A proline on a surface loop of methylglyoxal synthase sits in the middle of this binding site, with a phenylalanine nearby and a rim of polar and charged side chains around them. The binder is a helical miniprotein of 93 residues. All structures and binding effects described here are computed, not measured.

Target sequence: MDYLPMTIRKQKNIALIAHDQKKRELIQWCGEHKDILSKHFLCGTGTTARMITDATNLPVKGYNSGPLGGDQQIGAKIVEGKIDFVIFFSDPLTAQPHDPDVKALLRIAQVYDIPIANNKASADFMITSPLMDEEYEHDVVNFRQNIAERANTL

Starting binder: NKEERIEELKKLMEEYLKENGVDPEEAMKYFRKARESGSSPAAFAFFKLIERMMDDDDDDDDDEEEFQYTVNLFMRLLKELIKEYKEDKRRQQ

Here is the predicted structure of the unmutated complex.
């Protein structure tokens, strides 16, 4: 497997996502960490993004609300290298059909080697890391290069 | 059109600063220092909002409702920053 050296920039692009039953907890968490979050670029699903902004004055870019669009757009942004880590307050007990698919996002985050926290405790550990104020260099699998090289070695 | 929207925000800011007796050039110097020092979440958020608007991402550029929401947030952050600026200037006396 060939790898590309990639850099998570010092100013992160952070996706903020929650299942319906976890939205209030995510908003409260954003308020608790407003000082750190304000230094970064924030995005989320449309309704969640507006709720966070209304409560905190943090600018949060919203992607389509609801289960049909928002999490898929965030997944695409991870593939494009435009999201550097993910905070996803998921609800394993009462998840609704319209709630974002945490398993799909976790898989994409693992493939592209970006941090993802799926509960408050993990998010607390991540957001307080010294790495929040540093560039982070890592190796990411080069899917396009690896496919071309395998085809050529028949 | 991004250039027109950014210019509109600049005009709104300058008008509001002058109405509050604040020189725009001095205010902007303070806002940049507040961001660089790490002491003002409002300064970080203010400049992050501007940076996002200057980004050439196509999907949000033409939505008038989204722009008005952005203007409202911009003005709220500006009001907070003016309050911080005036308090800091008072302490220097």
């Amino acid at each position: 497997m060939d790898y590309l050296p990639m850099t998570i920039r010092k100013q992160k692009n952070i996706a903020l996502i929650a299942h319906d039953q976890k939205k209030r907890e995510l908003i409260q968490w954003c308020g608790e960490h407003k000082d750190i979050l304000s230094k970064h670029f924030l995005c989320g699903t449309g309704t969640t993004a507006r709720m966070i902004t209304d409560a905190t004055n943090l600018p949060v870019k919203g992607y389509n609300s609801g289960p049909l669009g928002g999490d898929q757009q965030i997944g695409a942004k991870i593939v494009e290298g435009k999201i550097d880590f993910v905070i996803f307050f998921s609800d394993p007990l009462t998840a609704q059909p319209h709630d974002p698919d945490v398993k799909a996002l976790l898989r994409i985050a693992q493939v592209y080697d970006i941090p993802i926290a799926n509960n408050k405790a993990s998010a607390d550990f991540m957001i307080t890391s010294p790495l929040m104020d540093e560039e982070y260099e890592h190796d990411v699998v080069n899917f396009r290069q690896n496919i071309a090289e395998r085809a050529n070695t028949l | 059109n991004k250039e027109e929207r950014i210019e509109e925000l600049k005009k709104l800011m300058e008008e509001y600063l002058k109405e509050n007796g604040v020189d725009p050039e001095e205010a902007m110097k303070y806002f940049r220092k507040a961001r660089e020092s790490g002491s003002s979440p409002a300064a970080f958020a203010f400049f992050k909002l501007i940076e996002r608007m200057m980004d050439d991402d196509d999907d949000d550029d033409d939505d008038e409702e989204e722009f008005q929401y952005t203007v409202n947030l911009f003005m709220r952050l500006l009001k907070e920053l003016i309050k911080e600026y005036k308090e800091d200037k008072r302490r220097q006396q």

Along binder helix 3, P41 rests on target K34 and D35, F44 on target S38 and K39, and A45 and L49 on the proline, P59. Binder K48 and E51 meet target F41, while R52 and the acidic loop that follows reach target K61. From helix 4, E66, Y69, L73 and R76 cover the target stretch from R50 to P59.

## Mutant 1: F44K+R52Y

At first pass, F44K+R52Y is predicted to hurt binding badly. Binder F44 lay against target S38 and K39, and R52 hydrogen-bonded to the backbone of target V60, but the mutant cannot be placed reliably, so there are no new contacts to read. A lysine beside target K39 may be repelled, though neither substitution can be blamed alone. The starting sequence remains the working design.

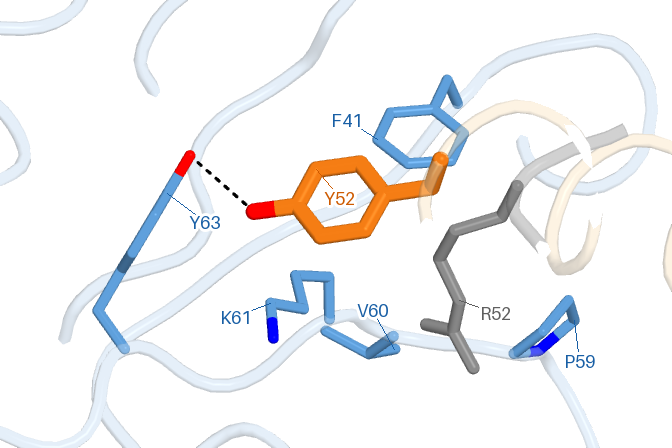
R52Y near target F41, P59, V60 and K61, with the old side chain in gray, the new one in orange and target residues in blue. Dashes in these pictures mark polar contacts in a single prediction; some don't hold up in repeat predictions, and the text doesn't count them.

## Mutant 2: K48N

The computed binding call for K48N is a gain. The lysine hydrogen-bonded to target Q11 and the backbone of K39. Asparagine keeps the Q11 bond and the contact with target F41, and bonds instead to the backbone of target S38 and H40. A short, neutral amide that both donates and accepts hydrogen bonds probably suits this exposed main chain. K48N is carried forward.

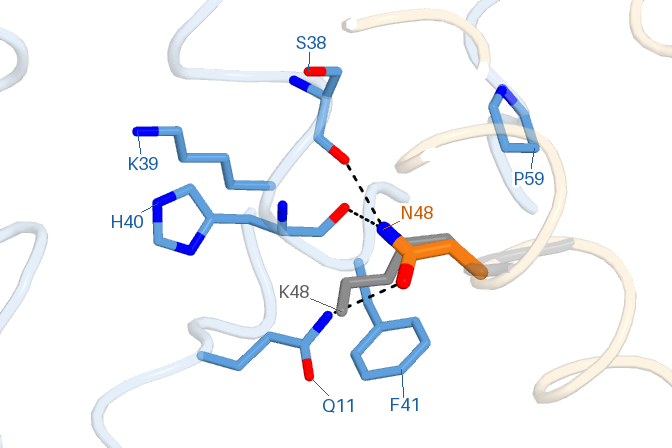
K48N among target Q11, S38, K39, H40 and F41.

## Mutant 3: R52M

With R52M, the binder is predicted to hold the target more firmly. In the working design the arginine only leans on target K61, whereas methionine lies across P59, V60 and K61. Removing a positive charge beside that lysine plausibly helps, and the broader packing may contribute. Binder P41 loses touch with target K34, but R52M is kept.

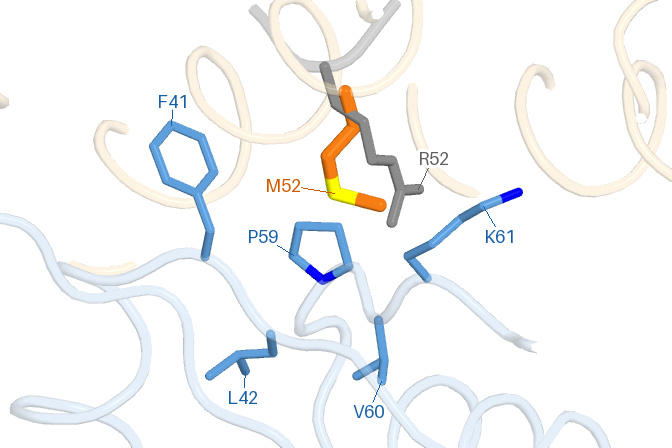
R52M beside target F41, P59, V60 and K61.

## Mutant 4: F44N+A45S

In silico, F44N+A45S should raise affinity. Binder N44 still lies against target S38 and K39 and adds a hydrogen bond to S38, which phenylalanine could not make. S45 sits on target P59 as the alanine did, and binder P41 regains target K34. The new bond is an attractive explanation, but the two substitutions are not separated. Both join the working design.

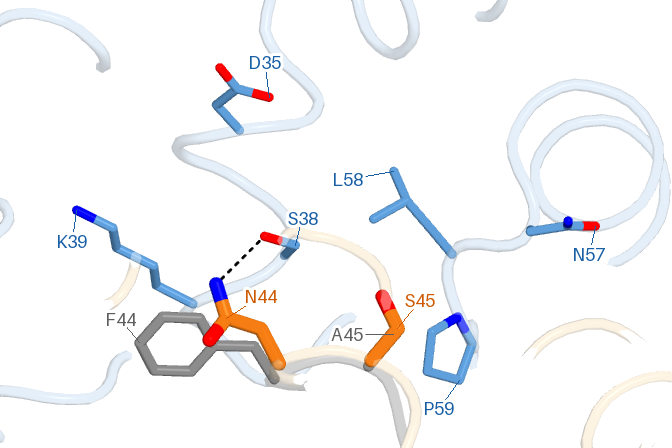
F44N+A45S facing target S38, K39 and P59.

## Mutant 5: P41T

On a quick look at the prediction, P41T seems binding-neutral. Proline, early in helix 3, rests on target K34 and D35; threonine keeps K34, reaches S38 and hydrogen-bonds to D35. Such a peripheral bond may do little more than replace one to water. The proline stays.

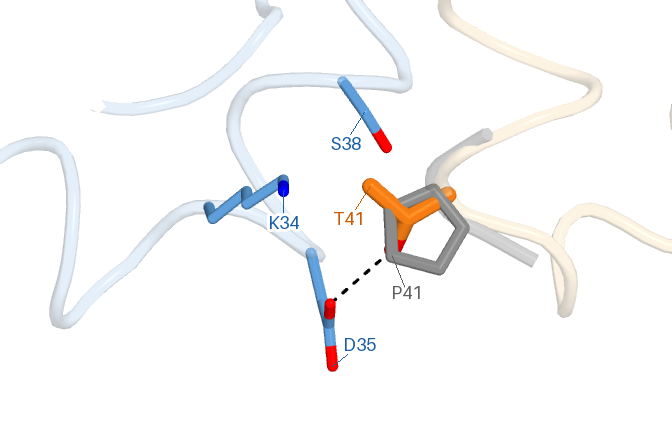
P41T next to target K34, D35 and S38.

## Mutant 6: N48D

For N48D, the predicted result is a large loss. Aspartate retains target Q11 and F41, but the bonds to the backbone of S38 and H40 disappear, the binder shifts, and its N44 comes off target K39. The two side chains are nearly the same shape, so the likely cause is chemical: a carboxylate cannot donate a hydrogen bond to a backbone carbonyl and is costly to bury. N48 is retained.

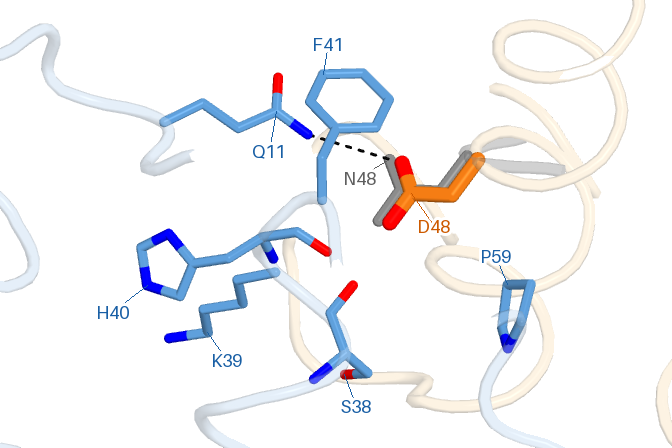
N48D with target Q11, S38, K39, H40 and F41.

## Mutant 7: L49I

With L49I, the modelled binder holds the target about as firmly as before. Both isomers reach from helix 3 to target P59, so moving the branch point apparently matters little to this nonpolar contact. The working design keeps leucine.

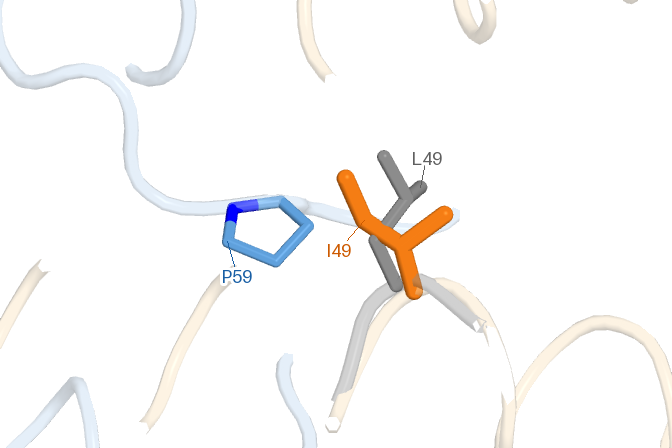
L49I against target P59.

## Mutant 8: L49F+L73A

By computation, L49F+L73A should lower affinity sharply. Binder F49 still meets target P59, but where L73 covered target T53, N57 and P59, alanine only grazes T53. Binder Y69 also loses T53. Further along helix 4, R76 gains a salt bridge to target D54, and L77 and E80 reach target N57, without making up the difference. I suspect a hollow left by the leucine, although the larger ring at 49 may share the blame. Neither substitution is kept.

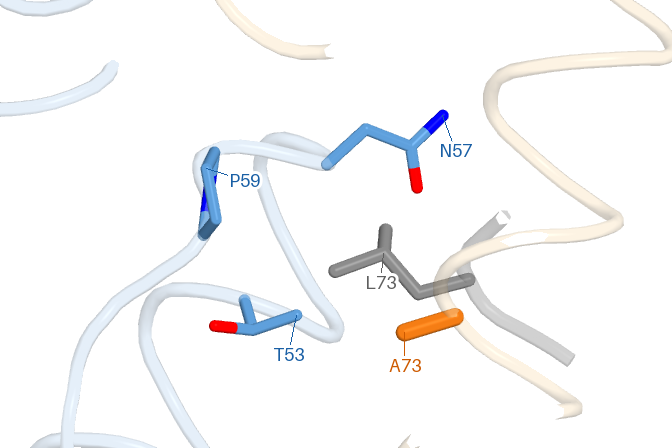
L73A over target T53, N57 and P59.

## Mutant 9: L49M

A first reading of L49M predicts no real effect on binding. Methionine takes over the leucine's contact with target P59, suggesting that a flexible nonpolar chain of similar size serves equally well. L49 stays.

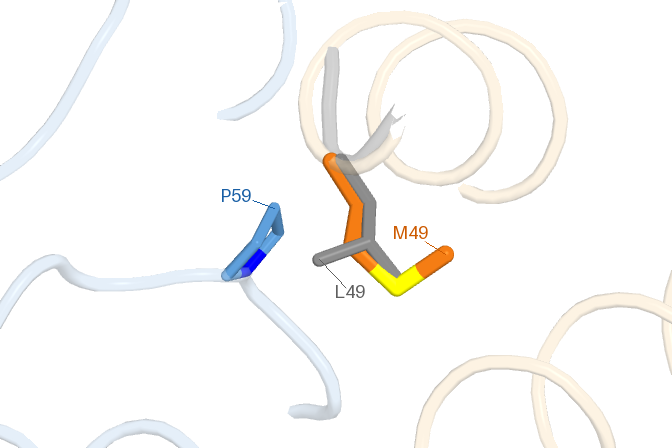
L49M beside target P59.

## Mutant 10: L49Y

The computed call for L49Y is a loss. Tyrosine still touches target P59, and binder L77 gains target N57. However, binder E65 loses the salt bridge it makes to target R50 in the working design, and Y69 loses both target T53 and its bond to the R50 backbone. The aromatic ring may be bulky enough to unseat helix 4. The substitution is dropped.

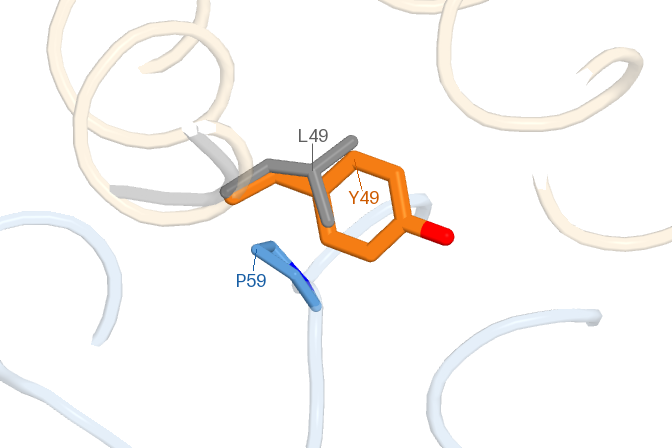
L49Y at target P59.

## Mutant 11: E65R+E66W

With E65R+E66W, the binder is expected to grip the target less firmly. On helix 4, E65 paired with target R50 and E66 just brushed it; neither replacement finds a lasting contact. The working design's salt bridge from D56 to target K61 also goes. Reversing the charge opposite an arginine is the natural suspect, though the tryptophan is not tested separately. Both glutamates remain.

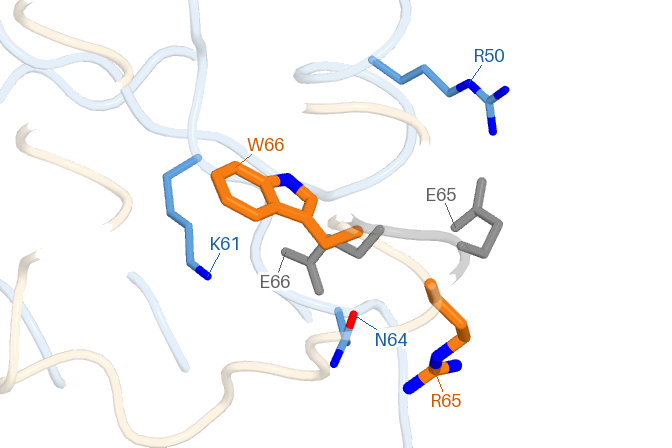
E65R+E66W near target R50, K61 and N64.

## Mutant 12: E51Y+M52S

In silico, E51Y+M52S should leave affinity about where it is. Tyrosine lies on target F41 as the glutamate did, while serine gives up the methionine's contacts with target F41, P59, V60 and K61. Binder D60 replaces D56 as the partner of target K61. Perhaps tyrosine compensates, or perhaps R52M helped mainly by removing a charge. The working design is unchanged.

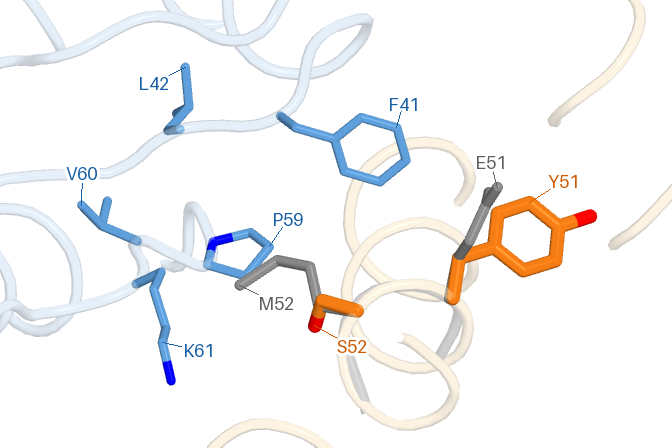
E51Y+M52S alongside target F41, P59, V60 and K61.

## Mutant 13: L77Q

On a quick pass, L77Q seems to hurt predicted binding. This helix 4 leucine only skims target N57, and glutamine makes a hydrogen bond to that residue's backbone. Meanwhile binder Y69 loses its bond to the backbone of target R50, so the new contact may come at the expense of how the helix sits. Leucine is retained.

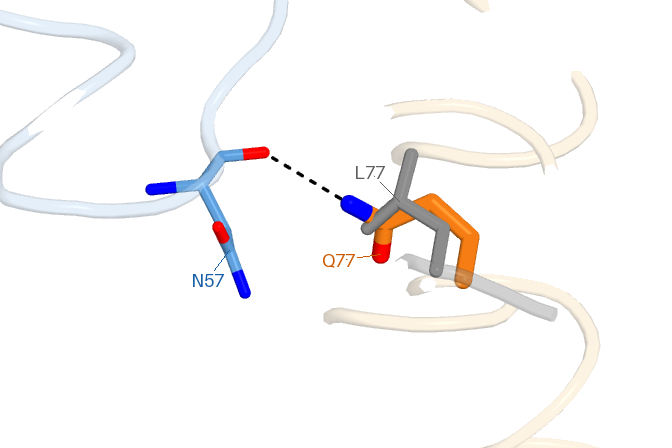
L77Q next to target N57.

## Mutant 14: S45G+L77I

The modelled verdict on S45G+L77I is essentially no change. Serine rested on target P59, whereas glycine makes only glancing contact with P59 and S38. Isoleucine stays marginal like the leucine, just reaching target N57 and P59. Binder D56 loses target K61. Unless the effects cancel, neither that salt bridge nor the serine side chain seems essential. The pair is not adopted.

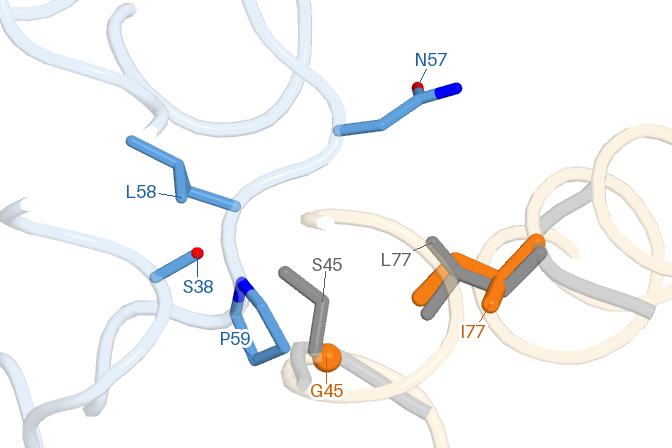
S45G+L77I around target S38, N57 and P59.

## Mutant 15: G38E

With G38E, the predicted hold on the target is much the same. The glycine, in the loop before helix 3, hardly reaches target K39. Glutamate lies against that lysine but also approaches target D133, so the added contact may be offset by repulsion. Glycine stays.

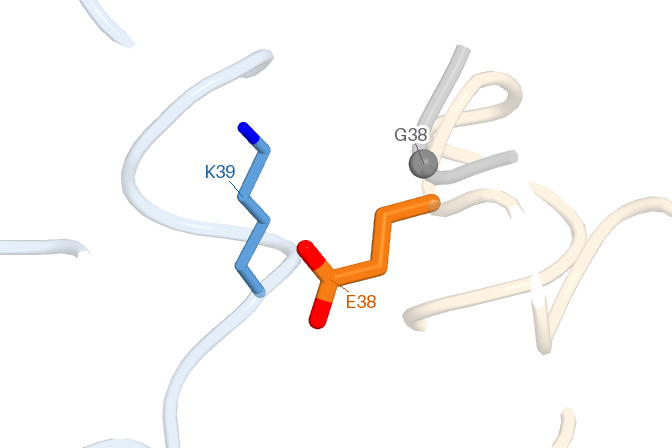
G38E beside target K39.

## Mutant 16: D57L

As computed, D57L should not appreciably alter affinity. Neither aspartate nor leucine at this position in the binder's acidic loop makes a persistent contact with the target, which probably explains the indifference. D57 is kept.

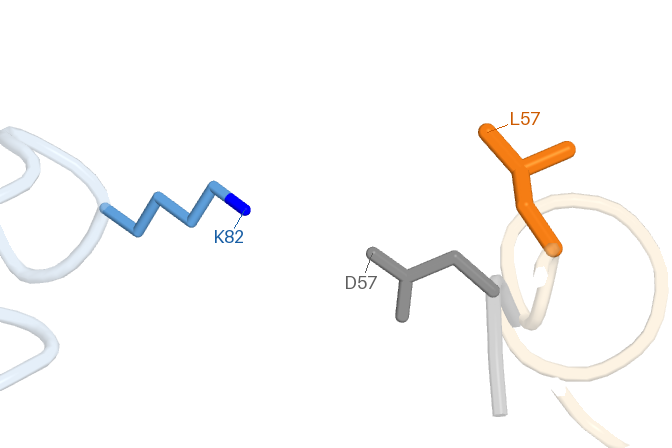
D57L shown with target K82.

## Mutant 17: N44V+E65I

A quick look at N44V+E65I predicts much weaker binding. Valine still sits on target S38 and K39 but cannot hydrogen-bond to S38, and isoleucine abandons the salt bridge with target R50. Binder P41 and D56 also lose target K34 and K61, respectively. Polar anchors on both helices go at once, which plausibly accounts for the size of the loss, though their shares are unknown. Neither substitution is carried forward.

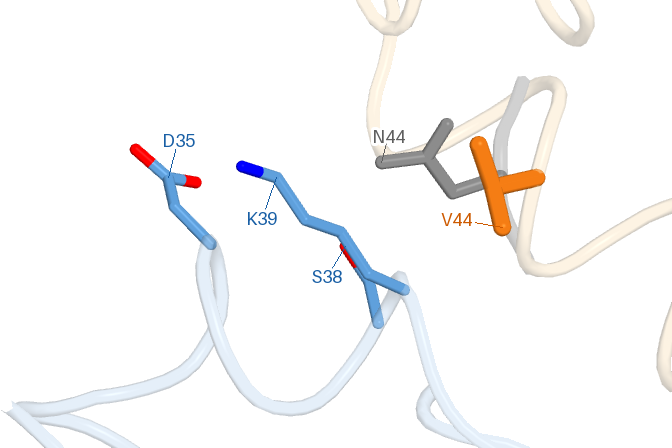
N44V facing target D35, S38 and K39.

## The resulting design

The best design overall carries F44N+A45S+K48N+R52M. It is predicted to bind far better than the start, and its interface is modelled with confidence.

Final binder: NKEERIEELKKLMEEYLKENGVDPEEAMKYFRKARESGSSPAANSFFNLIEMMMDDDDDDDDDEEEFQYTVNLFMRLLKELIKEYKEDKRRQQ

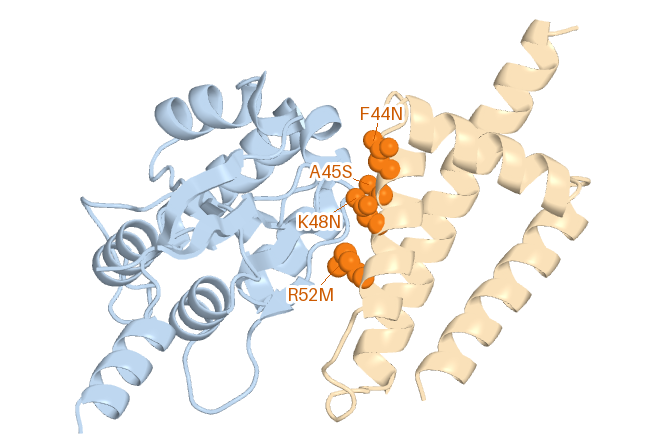
The whole complex, with the target in pale blue, the binder in pale orange and the side chains that differ from the start as orange spheres.

## What this target wants

The predictions favor short, neutral polar side chains against the target segment from S38 to H40. The clearest case is binder N48, which bonds to that backbone and to target Q11; lysine does less well there, and aspartate far less. Binder N44 adds a bond to target S38, though its evidence comes only from paired substitutions.

Around target P59, the modelled preference is for medium-sized nonpolar residues. Leucine, isoleucine and methionine all serve at binder position 49, and L73 appears worth preserving. At binder 52, beside target K61, methionine is favored over arginine, although its packing may be dispensable. On the rim, binder E65 pairs with target R50, Y69 bonds to target R50 and D54, and R76 to target N57, while the acidic loop offers target K61 a partner.

The predictions argue against a negative charge at binder 48, aromatic bulk at 49 and glutamine at 77, and more tentatively against shrinking L73 or giving up N44 or E65. Extra peripheral contacts from binder positions 38 and 41 bring no expected gain.